Tuning a minibinder against ribosomal protein uL23

The target is the bacterial large ribosomal subunit protein uL23.

Target sequence: MKLSHPYHVIKVPILSEESTIQTESKNKYTFKVDTRANKKQIREAIEQLFKDVTVVSVNTMNYKGKRSGSRGIGRPGRRADWKKAIITLQQGDTIDLI

Starting binder: MSYKEEMLEELEKLVKILERMGHSDAREKLEIVREIAKKGGKKAEEVMMYANFYFNAKIDGDIISEEIARALERKFMRLVEEAQ

Predicted structure:
Amino acid sequence: MKLSHPYHVIKVPILSEESTIQTESKNKYTFKVDTRANKKQIREAIEQLFKDVTVVSVNTMNYKGKRSGSRGIGRPGRRADWKKAIITLQQGDTIDLI
Amino acid sequence: MSYKEEMLEELEKLVKILERMGHSDAREKLEIVREIAKKGGKKAEEVMMYANFYFNAKIDGDIISEEIARALERKFMRLVEEAQ
Repeated sequence: MKLSHPYHVIKVPILSEESTIQTESKNKYTFKVDTRANKKQIREAIEQLFKDVTVVSVNTMNYKGKRSGSRGIGRPGRRADWKKAIITLQQGDTIDLI
Repeated sequence: MSYKEEMLEELEKLVKILERMGHSDAREKLEIVREIAKKGGKKAEEVMMYANFYFNAKIDGDIISEEIARALERKFMRLVEEAQ
């Protein structure tokens, strides 16, 4: 399965004020992930990318792509739907993203 | 295909997207990554990982702020310098 490869699963960290608070207070890390990825695949990908951590839980949220047609000219396509994953690490484990 | 080869293949796909978006400098960054990847090791894996993060941040500019994309780029470039 192609989604076993971590680059196909984990796309980019989402670094915002909200996600920074979750990291500092709850040991949670947020990523944009492939929409086809399930929680097991996301956990495995994180543990492959960051070999010294253990993932305790994964929560996913699906988001609708916004109205496309960048110029608003007649033919709105939708931008792709995307998936966010919030990863909780075992207490004491951390990921240094920046 | 090896793990390294699969990582580089994904990076190539991202660079092709970036070139179509007008970000032609991404190709130069990928060529640097390919040279570092030949050395292998943990540092090469970190360089490839942050190239992936940076390229995705540029592609997803409506989700990832320019400030965060620049931070990812700075981390990527520092890792490159350390690996050379």

All structures and outcomes here are computed predictions, not laboratory measurements.

Binder Ile64, in a loop, rests against target Val12 and Ile14, while Ala71 in helix 4 touches target Ile98. Is predicted binding lower or higher after I64W/A71F?

Prediction: Lower, so the starting design remains the baseline. Phe71 reaches target Leu15 as well as Ile98, but Trp64 finds no stable contact, and binder Glu10, Tyr50 and Phe53 lose interactions. Tryptophan may be too bulky for the space isoleucine fills, though neither mutation is tested alone.

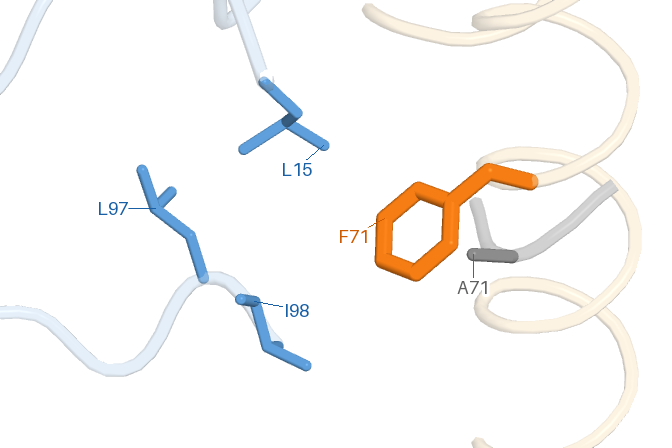
A71F near target Leu15, Leu97 and Ile98, with the old side chain gray, the new one orange and target residues blue. The close-ups each come from a single predicted structure, whose polar contacts are dashed; some don't hold up in repeat predictions, and the text doesn't count them.

Binder Glu10, in helix 1, hydrogen-bonds to target His8 and forms a salt bridge with Lys11. Met49, in helix 3, lies against target Leu49 and Phe50. For predicted binding, is E10M/M49L an upgrade or a downgrade?

Prediction: An upgrade, and the new baseline. Met10 gives up the polar interactions but stays against target His8, and the binder's new Leu49 adds target Tyr7 to its neighbors. Better nonpolar packing plausibly outweighs the lost salt bridge.

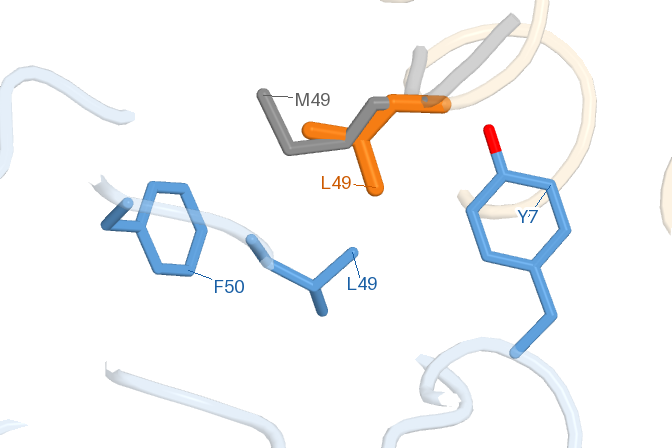
M49L with target Tyr7, Leu49 and Phe50.

Binder Met10 touches target His8. In helix 3, Asn52 meets target Tyr7, and Phe53 sits among target Lys11, Val12, Pro13 and Phe50. Should we expect M10E/N52H/F53L to be a downgrade?

Prediction: Yes, a large one, and the baseline stays. Glu10 now touches target Tyr7, and His52 adds a hydrogen bond to the backbone of target Ile10, but Leu53 keeps only target Pro13. Leucine probably underfills the aromatic ring's site, and undoing the earlier change at position 10 may add to the cost.

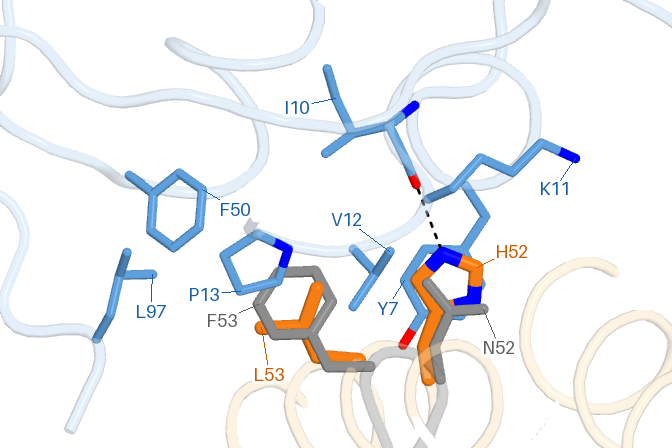
F53L and N52H with target Tyr7, Ile10, Val12, Pro13 and Phe50.

Binder Met7, in helix 1, lies against target His5 and Tyr7, and binder Asn52 touches the same tyrosine. What is the predicted binding verdict on M7K/N52H?

Prediction: Favorable, with stronger modelled binding, and both mutations join the baseline. Lys7 keeps methionine's contacts, presumably through its long hydrocarbon stem. His52 stays against target Tyr7 and hydrogen-bonds to the backbone of Tyr7 and Ile10. Binder Met10 also gains target His5, and binder Ile63 gains target Lys32. The backbone bonds are a likely source of the gain, which suggests that histidine was not the previous variant's problem.

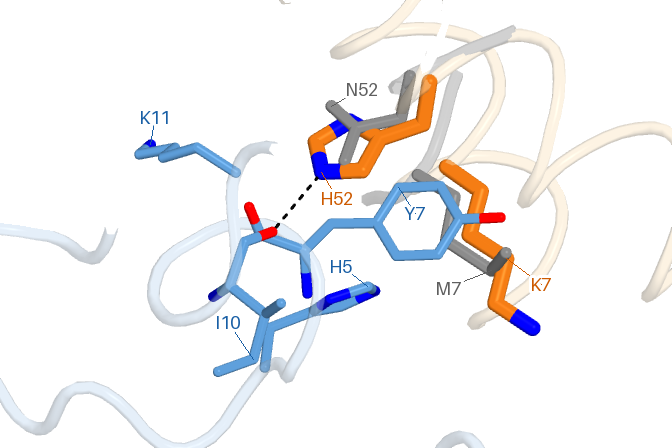
N52H and M7K with target His5, Tyr7, Ile10 and Lys11.

Binder Met10 now touches target His5, Tyr7 and His8. Tyr50, in helix 3, leans on target Leu97 and hydrogen-bonds to its backbone, while binder Ala71 meets target Ile98. Does M10Q/Y50M/A71K lower or raise predicted binding?

Prediction: Neither; it is essentially the same, and the baseline is kept. Gln10 loses target His5 but hydrogen-bonds to His8. Met50 only grazes target Leu97, Lys71 still reaches target Ile98, and binder Tyr3 leaves target His5. These positions may be tolerant, or small gains and losses may cancel.

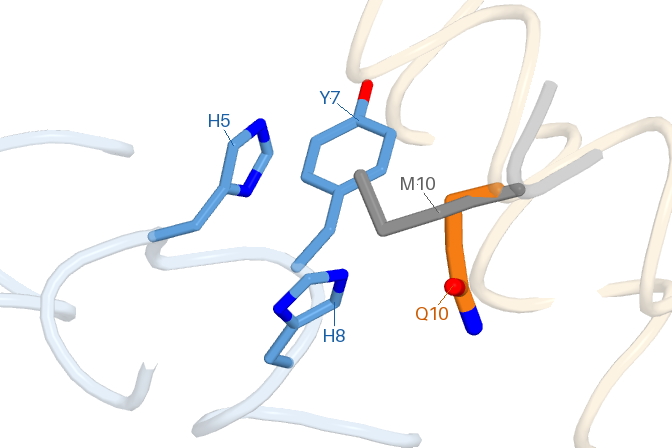
M10Q with target His5, Tyr7 and His8.

Binder Tyr3, in helix 1, touches target His5. In helix 4, Ile68 meets target Leu15, and Leu72 only brushes target Val12, Pro13 and Leu97. Would you expect Y3E/I68V/L72F to be an upgrade or a downgrade?

Prediction: An upgrade, and all three mutations are carried forward. Phe72 settles against target Val12, Pro13, Leu15 and Ile98. Val68 keeps target Leu15, while Glu3 hardly reaches target His5. The larger ring seems to cover a hydrophobic patch that leucine only skims, although this variant cannot separate its effect from the other two.

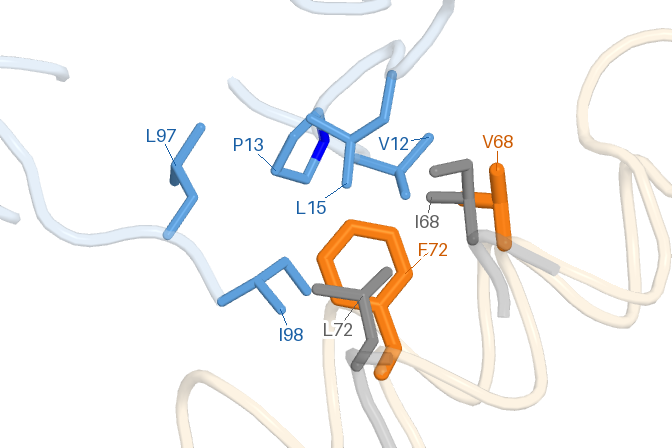
L72F and I68V with target Val12, Pro13, Leu15, Leu97 and Ile98.

Binder Lys4 and Glu9, in helix 1, and Ser24, in helix 2, make no lasting contact with the target. Should K4A/E9A/S24K be expected to fall below the baseline?

Prediction: No, it is essentially a lateral move and is not adopted. The new side chains do not engage the target either, which probably explains why changing their charge matters so little.

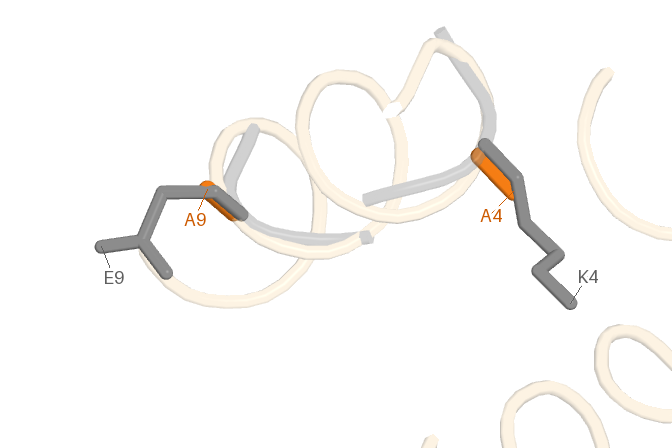
K4A and E9A, with no target residue near enough to be drawn.

Binder His52 hydrogen-bonds to the backbone of target Tyr7 and Ile10. A turn along helix 3, Asn56 bonds to the backbone of target Lys11 and touches Lys11 and Val12. What is the computed verdict on H52Y/N56D?

Prediction: Unfavorable, with much weaker predicted binding, so the baseline holds. Tyr52 preserves the backbone bonds and also touches target Lys11. Asp56 keeps its neighbors but loses its hydrogen bond, and binder Met10 loses target His5. Asparagine's amide can donate a hydrogen bond to a backbone carbonyl, whereas charged aspartate cannot. That may be the main cost, though tyrosine's bulk could contribute.

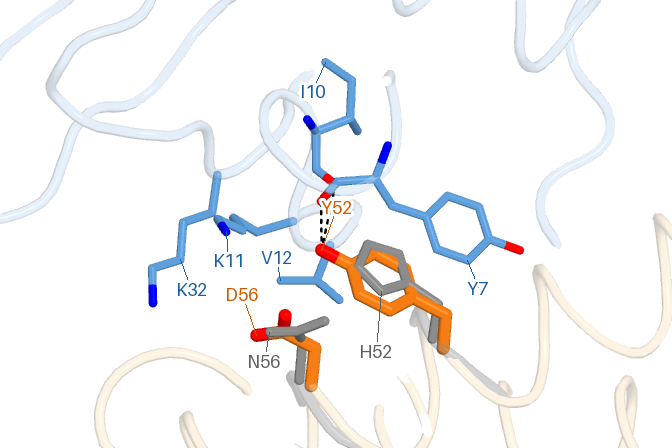
H52Y and N56D with target Tyr7, Ile10, Lys11, Val12 and Lys32.

Binder Lys75, in helix 4, bonds to the backbone of target Asp96 and lies against Ile98, while binder His52 holds the target backbone at Tyr7 and Ile10. Is modelled binding lower or higher after H52T/K75R?

Prediction: Lower, and the variant is dropped. Arg75 forms a salt bridge with target Asp96 and bonds to the backbone of Ile98. Thr52, however, only skims target Tyr7 and Lys11, binder Met48 loses its backbone hydrogen bond to target Tyr7, and binder Phe53 trades target Phe50 for Lys11. Threonine is probably too short to replace histidine, and the new salt bridge does not appear to compensate.

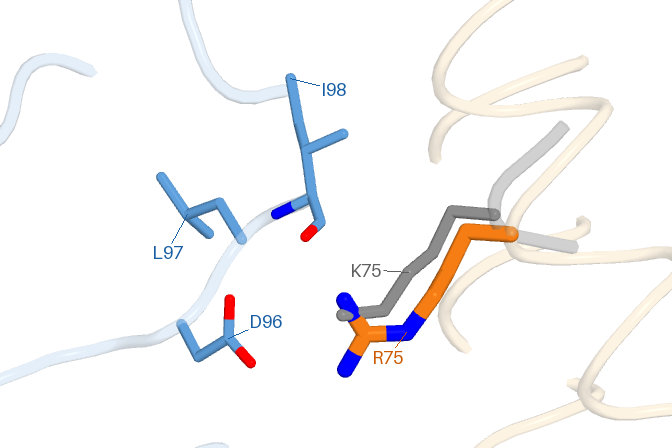
K75R with target Asp96, Leu97 and Ile98.

Binder Lys7 touches target His5 and Tyr7, binder Tyr50 holds target Leu97, and binder Phe72 covers target Val12, Pro13, Leu15 and Ile98. For predicted binding, is K7R/Y50M/F72L a step up or a step down?

Prediction: Neither; a sideways move that leaves the baseline in place. Arg7 keeps only target Tyr7, and Met50 and Leu72 make just glancing contacts. Binder Glu3 gains a hydrogen bond to target His5, and binder Phe53 regains target Lys11. These gains may offset the losses, but the result cautions against crediting Phe72 alone for the earlier improvement.

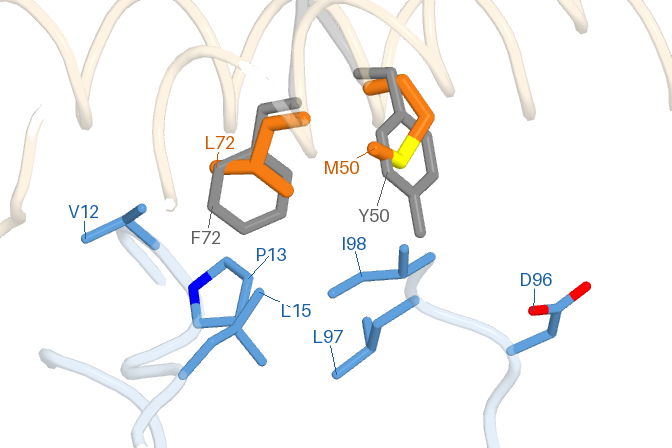
F72L and Y50M with target Val12, Pro13, Leu15, Leu97 and Ile98.

Binder Glu45, in helix 3, scarcely reaches target Tyr7, while the binder's loop residue Asp60 forms a salt bridge with target Lys32. Should we expect E45R/D60E to be a downgrade?

Prediction: No, it is about level, and the baseline is unchanged. Arg45 has no stable partner, Glu60 keeps the salt bridge, and binder Ala71 picks up target Ile98. The flexible target lysine can apparently pair with an acid of either length.

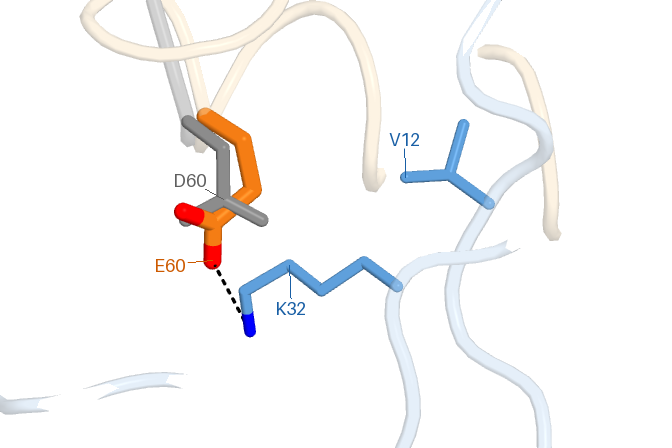
D60E with target Val12 and Lys32.

Binder Glu9 has no regular partner on the target, whereas binder Tyr50 both touches target Leu97 and bonds to its backbone. What is the predicted binding verdict on E9A/Y50M?

Prediction: Indifferent, with no real change, so the baseline stays. Ala9 remains out of contact, and Met50 loses the hydrogen bond and most of the packing. Every variant containing Y50M has come out level, which suggests that tyrosine's hold on the target's tail adds little over methionine.

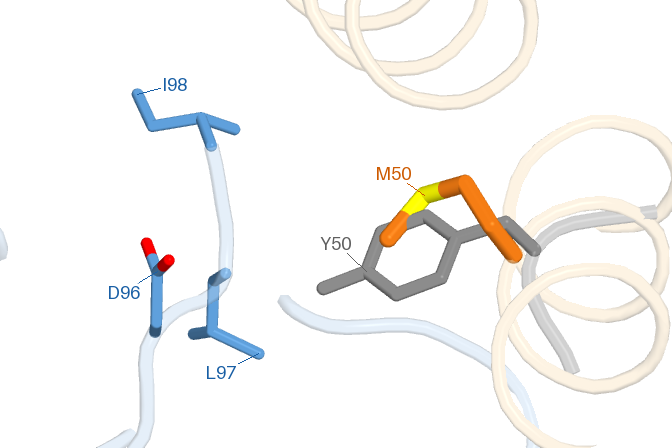
Y50M with target Asp96, Leu97 and Ile98.

Binder Phe53 and Phe72 share target Val12 and Pro13, the first also reaching target Phe50 and the second Leu15 and Ile98. In the binder's loop, Asp62 forms a salt bridge with target Arg79. Is predicted binding lower or higher after F53K/D62S/F72G?

Prediction: Far lower, and nothing is carried forward. The binder can no longer be placed reliably on the target, so there are no new contacts to interpret. Plausible causes are a charge in a hydrophobic site, the removal of an acidic partner for target Arg79, and a glycine that offers no side chain and tends to destabilize helices.

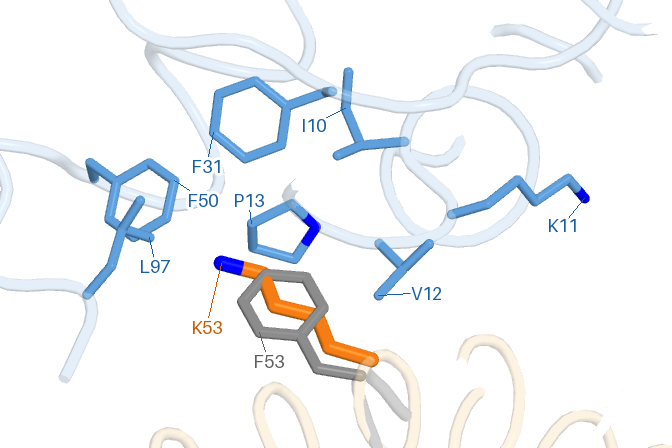
F53K, with the variant laid onto the baseline's pose, near target Val12, Pro13, Phe31 and Phe50.

Binder Glu6, in helix 1, touches target His5. The binder's Leu49 lies against target Tyr7, Leu49 and Phe50, and its loop residue Ile63 meets target Lys32 and Trp82. Is E6R/L49R/I63M a predicted upgrade or downgrade?

Prediction: A large downgrade, so the baseline stands. Arg6 still touches target His5. Arg49 gains a hydrogen bond to the backbone of target Leu49 but stops packing against Tyr7, though its own backbone still bonds to that tyrosine. Met63 adds target Ile14 as binder Ile64 loses it, and binder Asn56 loses target Val12. Placing arginine's charge among nonpolar residues is a likely cost, but the shifted loop contacts may matter too.

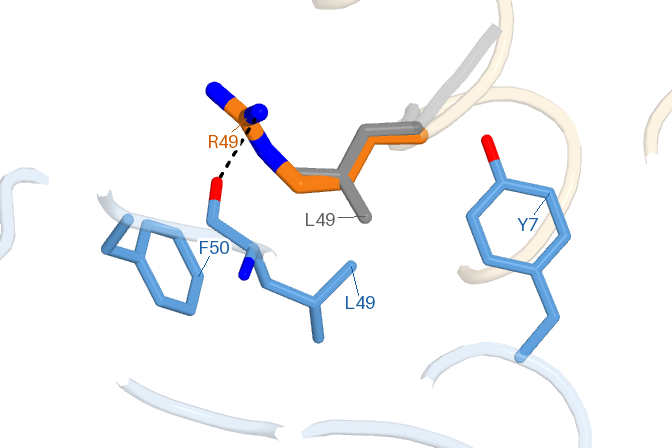
L49R with target Tyr7, Leu49 and Phe50.

In the binder's loop, Asp62 pairs with target Arg79, and Ile63 rests on target Lys32 and Trp82. Should D62Y/I63W be expected to be a downgrade?

Prediction: Yes, a severe one, and it is set aside. Tyr62 touches and hydrogen-bonds to target Arg79, but the salt bridge is gone. Trp63 loses target Lys32 and only grazes Trp82. As at position 64, tryptophan makes less contact than isoleucine, so poor fit and the lost charge may both be involved.

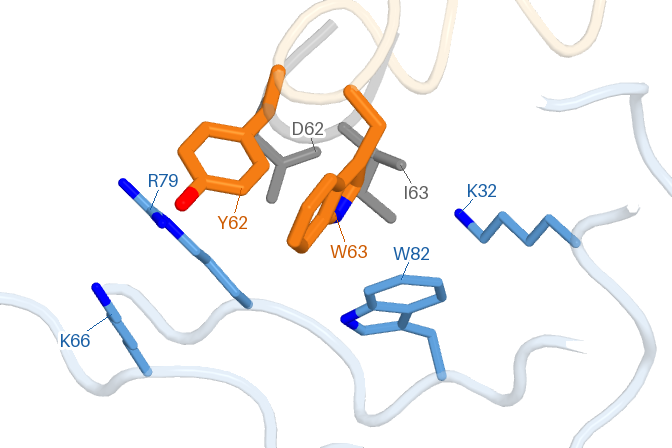
I63W and D62Y with target Lys32, Lys66, Arg79 and Trp82.

Binder Lys7 lies along target His5 and Tyr7, and binder Phe53 nestles against target Val12, Pro13 and Phe50. What is the computed verdict on K7M/F53L?

Prediction: Unfavorable, with far weaker predicted binding, and the baseline is retained. Met7 keeps only target Tyr7, and Leu53 again keeps only target Pro13. Binder Met10, Leu49 and His52 also lose interactions. Earlier baselines carried Met7, while every variant replacing Phe53 fares far worse, so the missing ring is the likelier cause, though it is never tested alone.

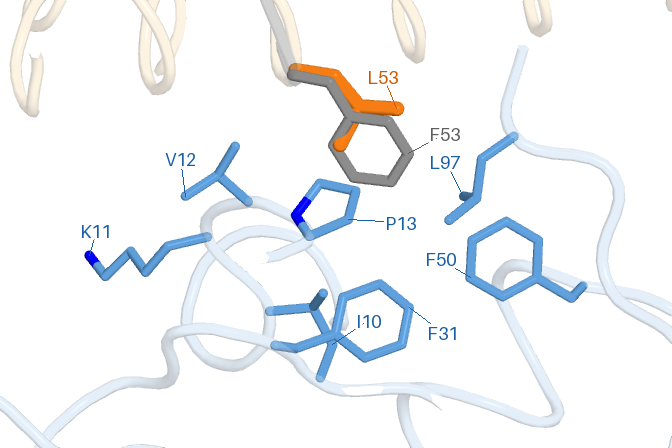
F53L with target Val12, Pro13, Phe31 and Phe50.

The best design overall carries Y3E/M7K/E10M/M49L/N52H/I68V/L72F. It is predicted to bind far better than the start, and its interface is modelled with confidence.

Final binder: MSEKEEKLEMLEKLVKILERMGHSDAREKLEIVREIAKKGGKKAEEVMLYAHFYFNAKIDGDIISEEVARAFERKFMRLVEEAQ

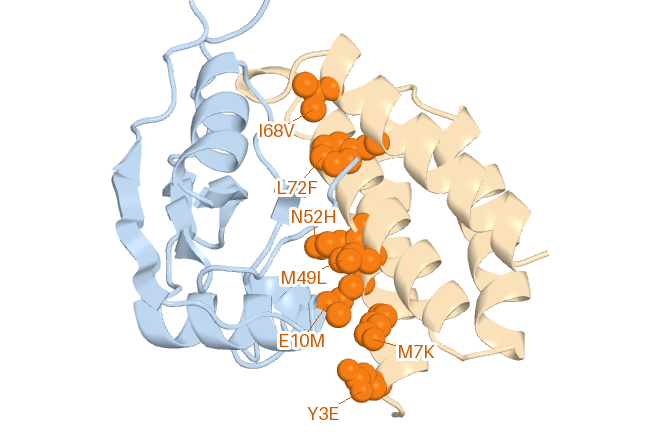
The whole final complex, with the target pale blue, the binder pale orange and the side chains that differ from the start as orange spheres.

The predictions favor an interface centered on the binder's helix 3, though the role of each position is inferred from grouped mutations. They favor phenylalanine at 53 against target Val12, Pro13 and Phe50, and leucine at 49 against target Tyr7, Leu49 and Phe50. Beside these belong side chains that can hydrogen-bond to the target's backbone: histidine at 52 and asparagine at 56.

In the binder's loop, the predictions favor acids at 60 and 62, facing target Lys32 and Arg79, and isoleucines at 63 and 64. Binder Lys7 and Met10 suit the surface around target His5 and Tyr7, while binder Val68 and Phe72 cover the patch around target Leu15, although leucine at 72 can be tolerated. Binder positions 4, 9, 24, 45 and 50 appear forgiving. The changes to avoid are a smaller or charged residue at 53, arginine at 49, threonine at 52, aspartate at 56, loss of the acid at 62, and tryptophan at 63 or 64.